Researcher: The target is the Spo0E-like sporulation regulatory protein from Sinobaca: MSTPIHTKEQHLDYLQKQFGLIQQMVSGLPSDQADIEDLERLEKMLDNLMIKIQQFKPDWKEQGES

The starting antibody Fv, numbered sequentially along each chain, is: VH: EVQLQESGPSLVKPSQTLSLTCSVTGDSVTSGDWNWIRKFPGNKLEYMGYISYDGTAYYNPSLESRISITRDTSKNQYYLQLNSVTTEDTATYFCARIIILRGETYWGQGTTLTVSS VL: QAVVTQESALTTSPGETVTLTCRSSTGAVDDLLYVNWVQEKPDHLFTGLIGGMGARNPGVPARFSGSLIGDKAALTITGAQTEDEAIYFCALLLPYTAVFGGGTKLTVL

Folding the sequences together gives this model.
Amino acid sequence: MSTPIHTKEQHLDYLQKQFGLIQQMVSGLPSDQADIEDLERLEKMLDNLMIKIQQFKPDWKEQGES
Amino acid sequence: EVQLQESGPSLVKPSQTLSLTCSVTGDSVTSGDWNWIRKFPGNKLEYMGYISYDGTAYYNPSLESRISITRDTSKNQYYLQLNSVTTEDTATYFCARIIILRGETYWGQGTTLTVSS
Amino acid sequence: QAVVTQESALTTSPGETVTLTCRSSTGAVDDLLYVNWVQEKPDHLFTGLIGGMGARNPGVPARFSGSLIGDKAALTITGAQTEDEAIYFCALLLPYTAVFGGGTKLTVL
């Protein structure tokens, strides 16, 4: 089954939503009860975001590359 | 553990302003984000908005012209005001603490408000 | 504006596995980061179940899990119990707001 190809505009919209939600996730933590597990959750989210960015790279290179 | 309790009138006339209070215990309203959600007859939920740790409020665009969320940090309370109500604003109103990163939500028990002449 | 669609009702039996789905009108649900599930029991008793990345709220039994199935979000109850009879709402998070589904009434007989 093939995966739909996303445009650069759709990829940038995805990134904007992700960064907005990440900011909310940090602002929403209880400051006196935040712990190392919260940092580990944030780290996992950032790892997933990095995976998405790596998936976007080939799509952005496809035009004009040898 | 954080607990939330709604209070306010149960009946408001059309065109008036709905005003509700959420009293918070177990955490400070200056920490994190504090939400209002309502449930209409027929089981439809609507996210209304929230006030963040720094006092900045964010609103559902569909309500932005009529809604105000404020707080009083000395009382550890936050408030909902909805202007120019109609019978379509009849609902059960909930305050809620949503901690997105943890996947945790804490809800008040809700208060039913009827808009009727 | 996005419309989030859920099954209006499902019926299951104790011990069975049941899956509830959550679909967005604006496109595929392709990231669990956006997905939250809440349970409503009688007298407006709302309990958070599953948050971003499939995280269970404290105290939520392990039989509840969140996942992606195709282009939809899914809540699976593995080994349903009679106390799981409730209305289940999904919420799709957007920056600074959220869109709720219409809720699925789960009956356990």

Modeller: All structures and binding outcomes here are computed predictions, not measurements.

Researcher: The first step is heavy-chain Tyr53→Ser + Arg97→Thr. The tyrosine rests on target Ser27, and the arginine hydrogen-bonds to target Gly28's backbone. True or false: this costs binding.

Modeller: True, predicted binding falls. No reliable complex emerges, so I can only infer that the shorter side chains give up at least one useful contact.

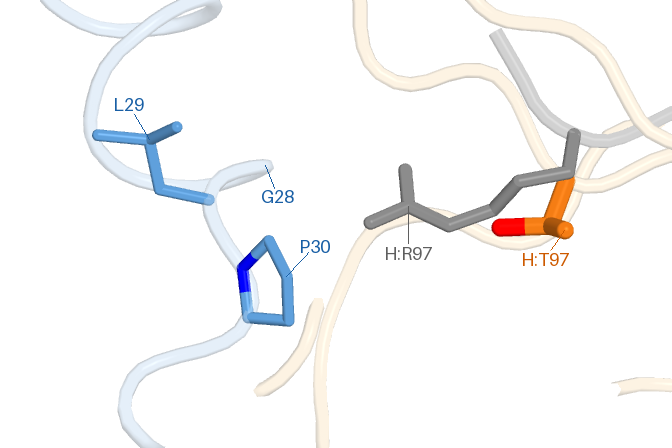
Heavy-chain Arg97→Thr, with the old side chain gray, the new one orange, and target Gly28, Leu29 and Pro30 blue. Dashes in these pictures mark polar contacts in a single prediction; some don't hold up in repeat predictions, and the text doesn't count them.

Researcher: Heavy-chain Leu101 nestles among target Met25, Leu29, Asp38, Arg41 and Leu42, while light-chain Asp30 has no stable partner. Would heavy-chain Leu101→Tyr + light-chain Asp30→Arg tighten or loosen the grip?

Modeller: Loosen it greatly, in the prediction, with no dependable binding arrangement. Tyrosine may be too bulky and polar for that niche, though the charge reversal could also contribute.

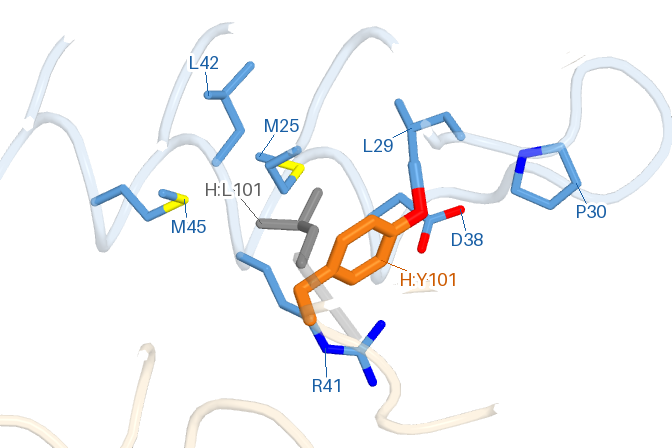
Heavy-chain Leu101→Tyr among target Met25, Leu29, Asp38, Arg41 and Leu42.

Researcher: Is heavy-chain Ser31→Arg + light-chain Tyr34→His + Leu94→Ser likely to hurt? The serine hydrogen-bonds to target Ser31, the tyrosine contacts target Tyr14, Gln18 and Leu21, and the leucine grazes the surface.

Modeller: No, predicted binding stays about the same. The arginine meets target Pro30 and forms a salt bridge with Asp32, while the histidine only brushes target Leu21. Gains and losses may cancel.

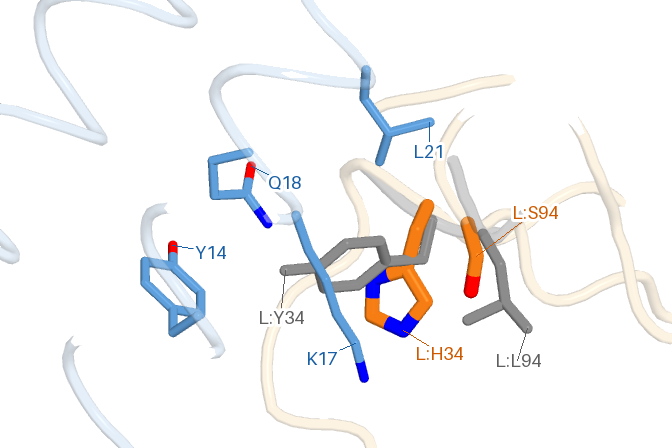
Light-chain Tyr34→His + Leu94→Ser beside target Tyr14, Lys17, Gln18 and Leu21.

Researcher: Heavy-chain Asp33 hydrogen-bonds to target Ser27, and light-chain Leu33 touches target Met25 and Met45. True or false: heavy-chain Asp33→His + light-chain Leu33→Ile costs binding.

Modeller: False; it gains predicted binding and becomes the current lead. Histidine keeps the hydrogen bond and lies against target Gln24, Ser27 and Gly28, while isoleucine adds target Gln18. Broader packing probably helps, though neither swap is isolated.

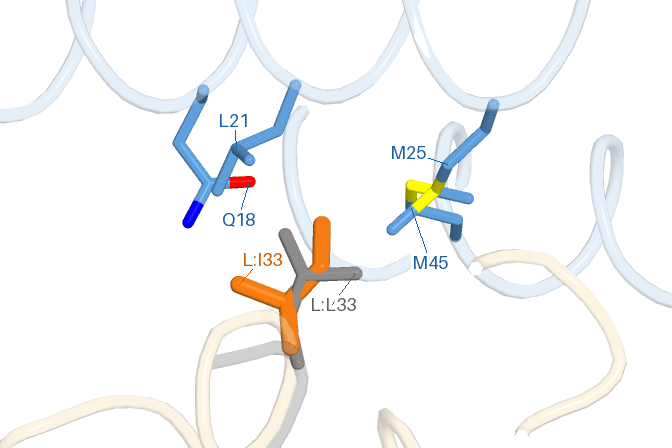
Light-chain Leu33→Ile near target Gln18, Leu21, Met25 and Met45.

Researcher: Would heavy-chain Gly32→Asn + light-chain Tyr34→His tighten or loosen that lead's grip? The glycine skims target Ser27 through Leu29, and the tyrosine now leans on target Leu21.

Modeller: Loosen it, as modelled. Histidine loses target Leu21, and heavy-chain Ser31 and Arg97 lose hydrogen bonds to the target's backbone. Since the same histidine appeared in a neutral step, asparagine may be disturbing the CDR-H1 loop.

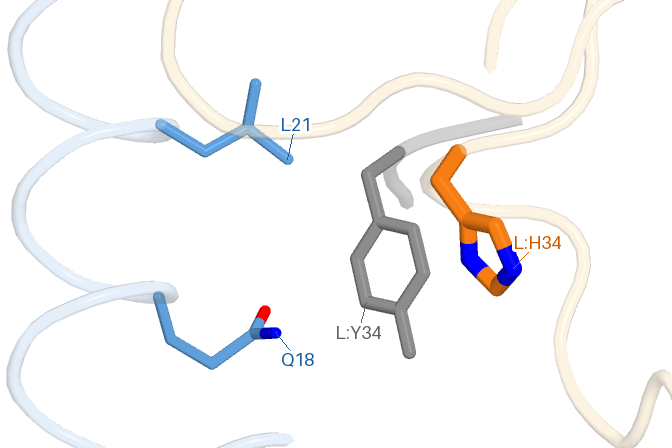
Light-chain Tyr34→His beside target Gln18 and Leu21.

Researcher: In CDR-H3, heavy-chain Ile99 sits against target Pro30, and heavy-chain Ile100 against target Met25. Is Ile99→Glu + Ile100→Val likely to hurt?

Modeller: Yes, predicted binding drops sharply, leaving no trustworthy complex to inspect. Adding charge and trimming a side chain plausibly both suit this nonpolar patch poorly.

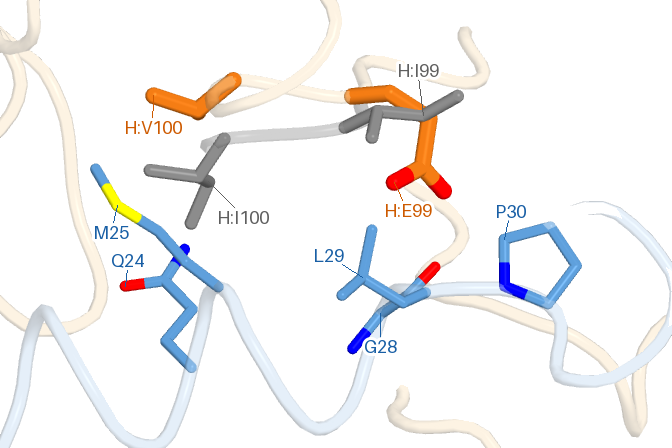
Heavy-chain Ile99→Glu + Ile100→Val near target Met25, Leu29 and Pro30.

Researcher: True or false: light-chain Ile33→Gly + Tyr96→His costs binding. The isoleucine touches target Gln18, Met25 and Met45; the tyrosine rests against target Gln24 and bonds to it through its own backbone.

Modeller: False; predicted binding is retained. Glycine sheds most of the packing, but histidine keeps the backbone bond. A new salt bridge from light-chain Asp30 to target Lys52 may compensate.

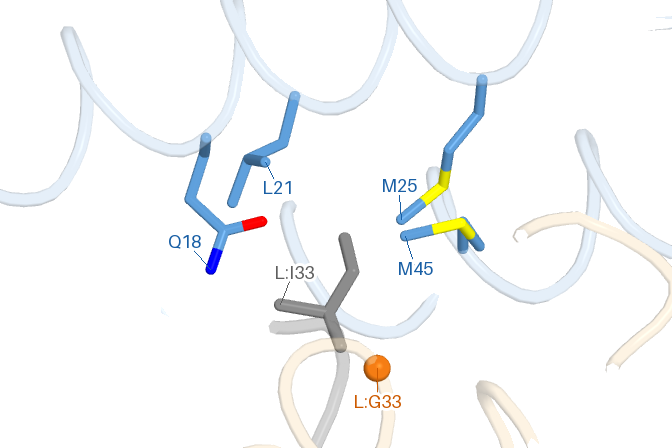
Light-chain Ile33→Gly near target Gln18, Met25 and Met45.

Researcher: Would light-chain Ile33→Val + Tyr34→Leu tighten or loosen the grip? These replace that same isoleucine and the tyrosine on target Leu21.

Modeller: Neither, the prediction suggests. Valine still reaches both target methionines and leucine covers target Leu21, so smaller hydrophobic groups seem sufficient here.

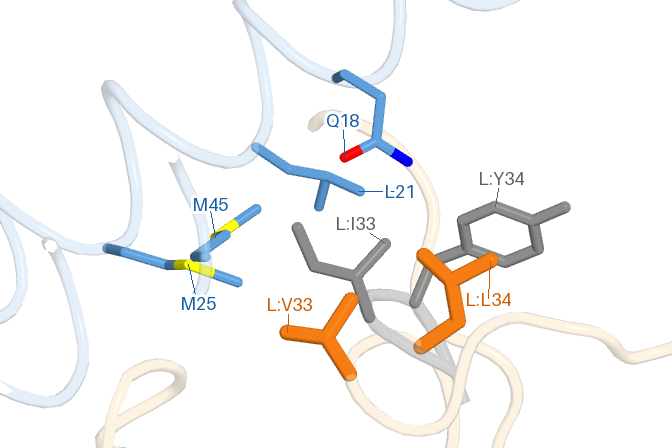
Light-chain Ile33→Val + Tyr34→Leu beside target Gln18, Leu21, Met25 and Met45.

Researcher: Is heavy-chain Gly26→Ser + light-chain Leu94→Tyr likely to hurt? The glycine just reaches target Gln33, and the leucine grazes target Lys17, Leu21 and Gln24.

Modeller: No, the computed interaction is about the same. Serine finds no lasting partner and tyrosine remains peripheral, which probably explains the indifference.

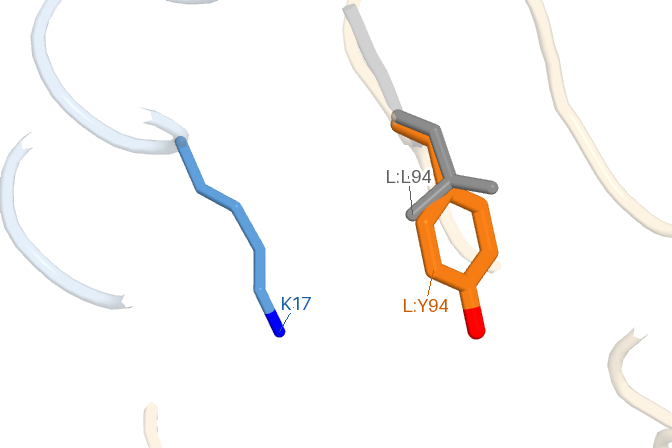
Light-chain Leu94→Tyr beside target Lys17.

Researcher: True or false: light-chain Tyr34→Asn + Ala55→Asp + Leu93→Trp costs binding. The tyrosine and leucine both touch target Leu21, while the alanine, in CDR-L2, has no regular contact.

Modeller: False; predicted binding rises greatly, and all three join the current lead. Aspartate forms a salt bridge with target Lys44, tryptophan covers target Leu21, and asparagine makes only faint contact. Light-chain Asp31 also pairs with target Lys52. Matching those lysines with acids may drive the gain, and asparagine may make room for tryptophan, but their contributions can't be separated.

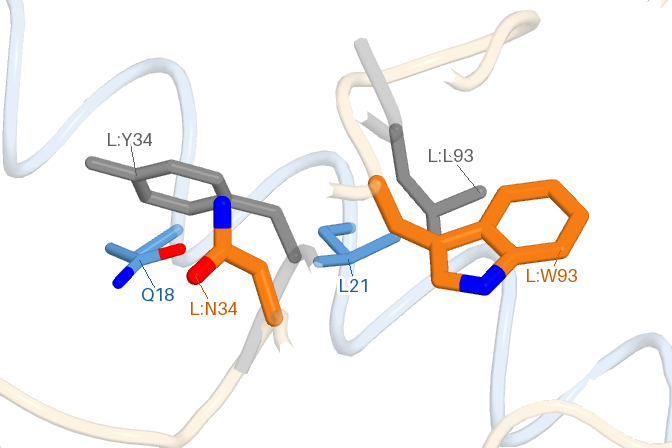
Light-chain Tyr34→Asn + Leu93→Trp beside target Gln18 and Leu21.

Researcher: Heavy-chain Arg102 forms a salt bridge with target Asp38, bonds to target Gln33's backbone and touches target Pro30 and Arg41. Light-chain Asp30 now pairs with target Lys52. Would heavy-chain Arg102→His + light-chain Asp30→Tyr tighten or loosen the grip?

Modeller: Loosen it severely, as computed. Histidine retains only target Arg41, and tyrosine scarcely reaches target Lys52, which also loses its bridge to light-chain Asp31. Broken charge pairs on both chains are the likely cause.

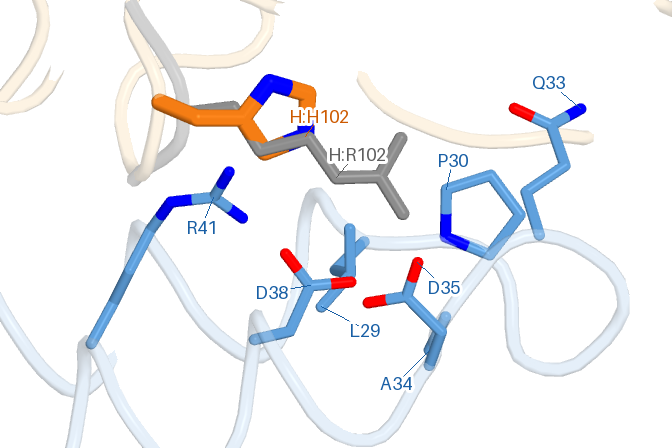
Heavy-chain Arg102→His near target Pro30, Gln33, Asp38 and Arg41.

Researcher: Is heavy-chain Tyr50→Val + light-chain Leu94→Tyr likely to hurt? The existing tyrosine lies against target Gln24, and the leucine still only skims that helix.

Modeller: No, expected binding holds. Valine loses the contact and the new tyrosine adds little, but fresh hydrogen bonds from heavy-chain His33 to the target's backbone may offset the loss.

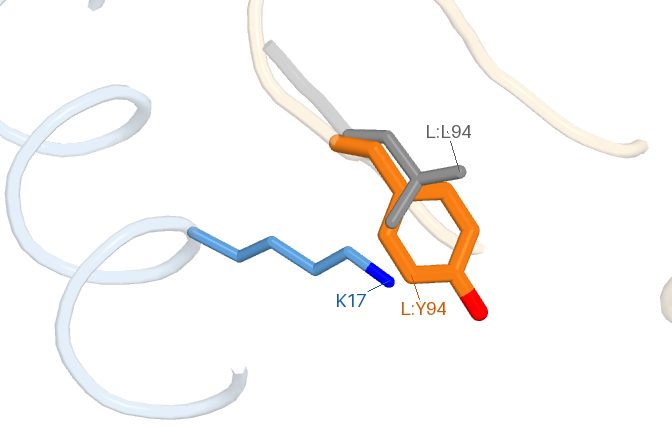
Light-chain Leu94→Tyr near target Lys17.

Researcher: True or false: light-chain Asn57→Ala + Tyr96→His costs binding. The asparagine has no persistent contact, and the tyrosine's backbone bonds to target Gln24.

Modeller: False; predicted binding improves, making this the current lead. Alanine stays unengaged, histidine preserves the bond, and light-chain Leu94 settles against target Lys17. These small changes don't clearly explain the gain.

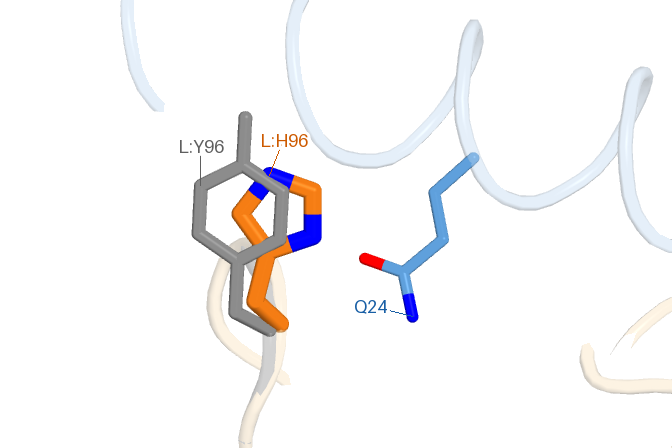
Light-chain Tyr96→His beside target Gln24.

Researcher: Would light-chain Arg56→Gly + Leu94→Glu tighten or loosen the grip? The arginine's backbone bonds to target Arg41, and the leucine has that contact with target Lys17.

Modeller: Likely neither, by the prediction. Glycine keeps the bond, which needs no side chain. Glutamate adds a salt bridge to target Lys17, perhaps only repaying the cost of shedding water.

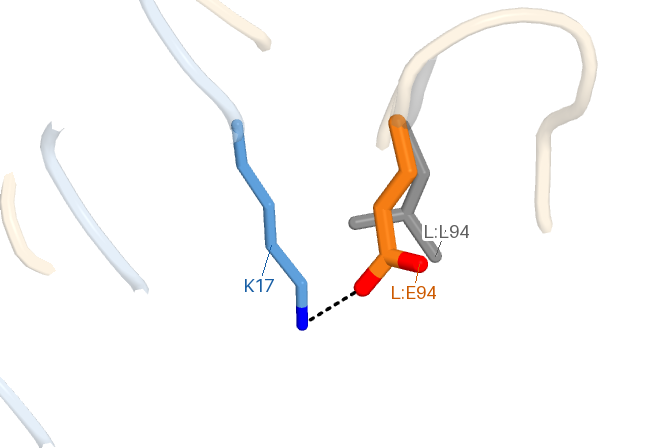
Light-chain Leu94→Glu beside target Lys17.

Researcher: Is heavy-chain Ile99→Arg + light-chain Asp31→Asn likely to hurt? The isoleucine covers target Pro30; the aspartate hydrogen-bonds to target Tyr14 and Gln18 and pairs with target Lys52.

Modeller: Yes, the predicted loss is large. Arginine reaches target Asp38 but abandons Pro30, and asparagine keeps only the bond to target Tyr14. New salt bridges apparently cannot replace the lost packing and polar network.

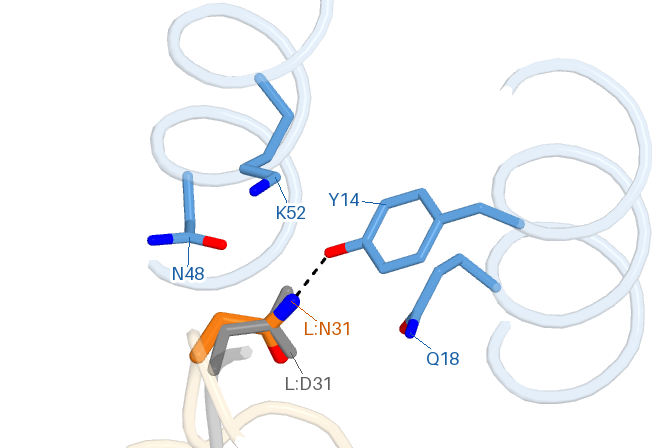
Light-chain Asp31→Asn among target Tyr14, Gln18, Asn48 and Lys52.

Researcher: True or false: heavy-chain Arg102→Asn + light-chain Asp31→Leu costs binding. The old residues hold the salt bridges to target Asp38 and Lys52, respectively.

Modeller: True, modelled binding falls. Asparagine touches only target Arg41, and leucine finds no stable partner. This again suggests that charge matters at these positions, though neither changes alone.

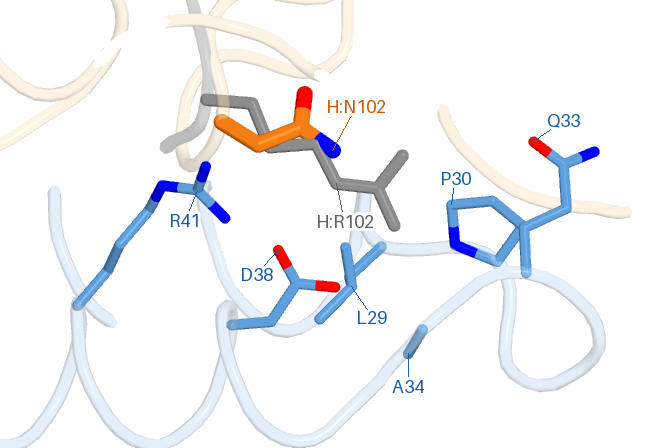
Heavy-chain Arg102→Asn near target Pro30, Gln33, Asp38 and Arg41.

Researcher: Which design is best overall?

Modeller: The one carrying heavy-chain Asp33→His and light-chain Leu33→Ile + Tyr34→Asn + Ala55→Asp + Asn57→Ala + Leu93→Trp + Tyr96→His. It is predicted to bind far better than the start, with a confidently modelled interface.

Its sequence is: VH: EVQLQESGPSLVKPSQTLSLTCSVTGDSVTSGHWNWIRKFPGNKLEYMGYISYDGTAYYNPSLESRISITRDTSKNQYYLQLNSVTTEDTATYFCARIIILRGETYWGQGTTLTVSS VL: QAVVTQESALTTSPGETVTLTCRSSTGAVDDLINVNWVQEKPDHLFTGLIGGMGDRAPGVPARFSGSLIGDKAALTITGAQTEDEAIYFCALWLPHTAVFGGGTKLTVL

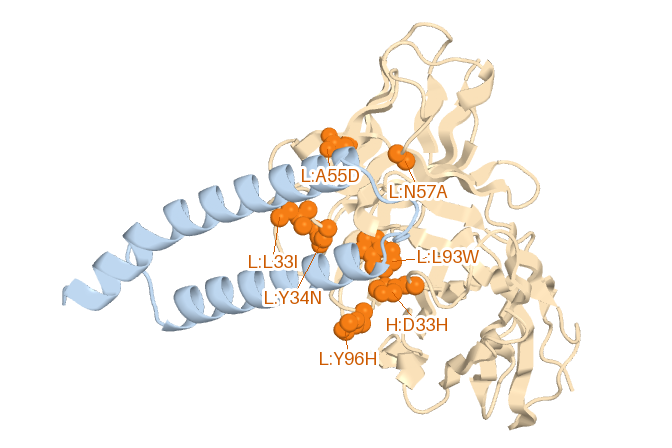
The final complex, with the target pale blue, the binder pale orange and the changed side chains as orange spheres.

Researcher: What does this target want from a binder?

Modeller: The predictions favor aliphatic side chains at heavy-chain 99 to 101, against target Met25, Leu29 and Pro30. Flanking them, heavy-chain Arg97 bonds to the target's backbone and heavy-chain Arg102 pairs with target Asp38. Heavy-chain His33 and Tyr53 supply rings against target Ser27.

On the light chain, they favor acids at 31 and 55, facing target Lys52 and Lys44, and a large hydrophobic group at 93 over target Leu21. Light-chain 33, 34 and 94 appear more forgiving. Because swaps always come in groups, each preference is an inference.

The predictions argue against putting charge or extra bulk into the hydrophobic stretch of CDR-H3, shortening its flanking arginines, or neutralizing the acids near target Lys52. An added salt bridge looks most useful when the existing core packing and charge pairs survive.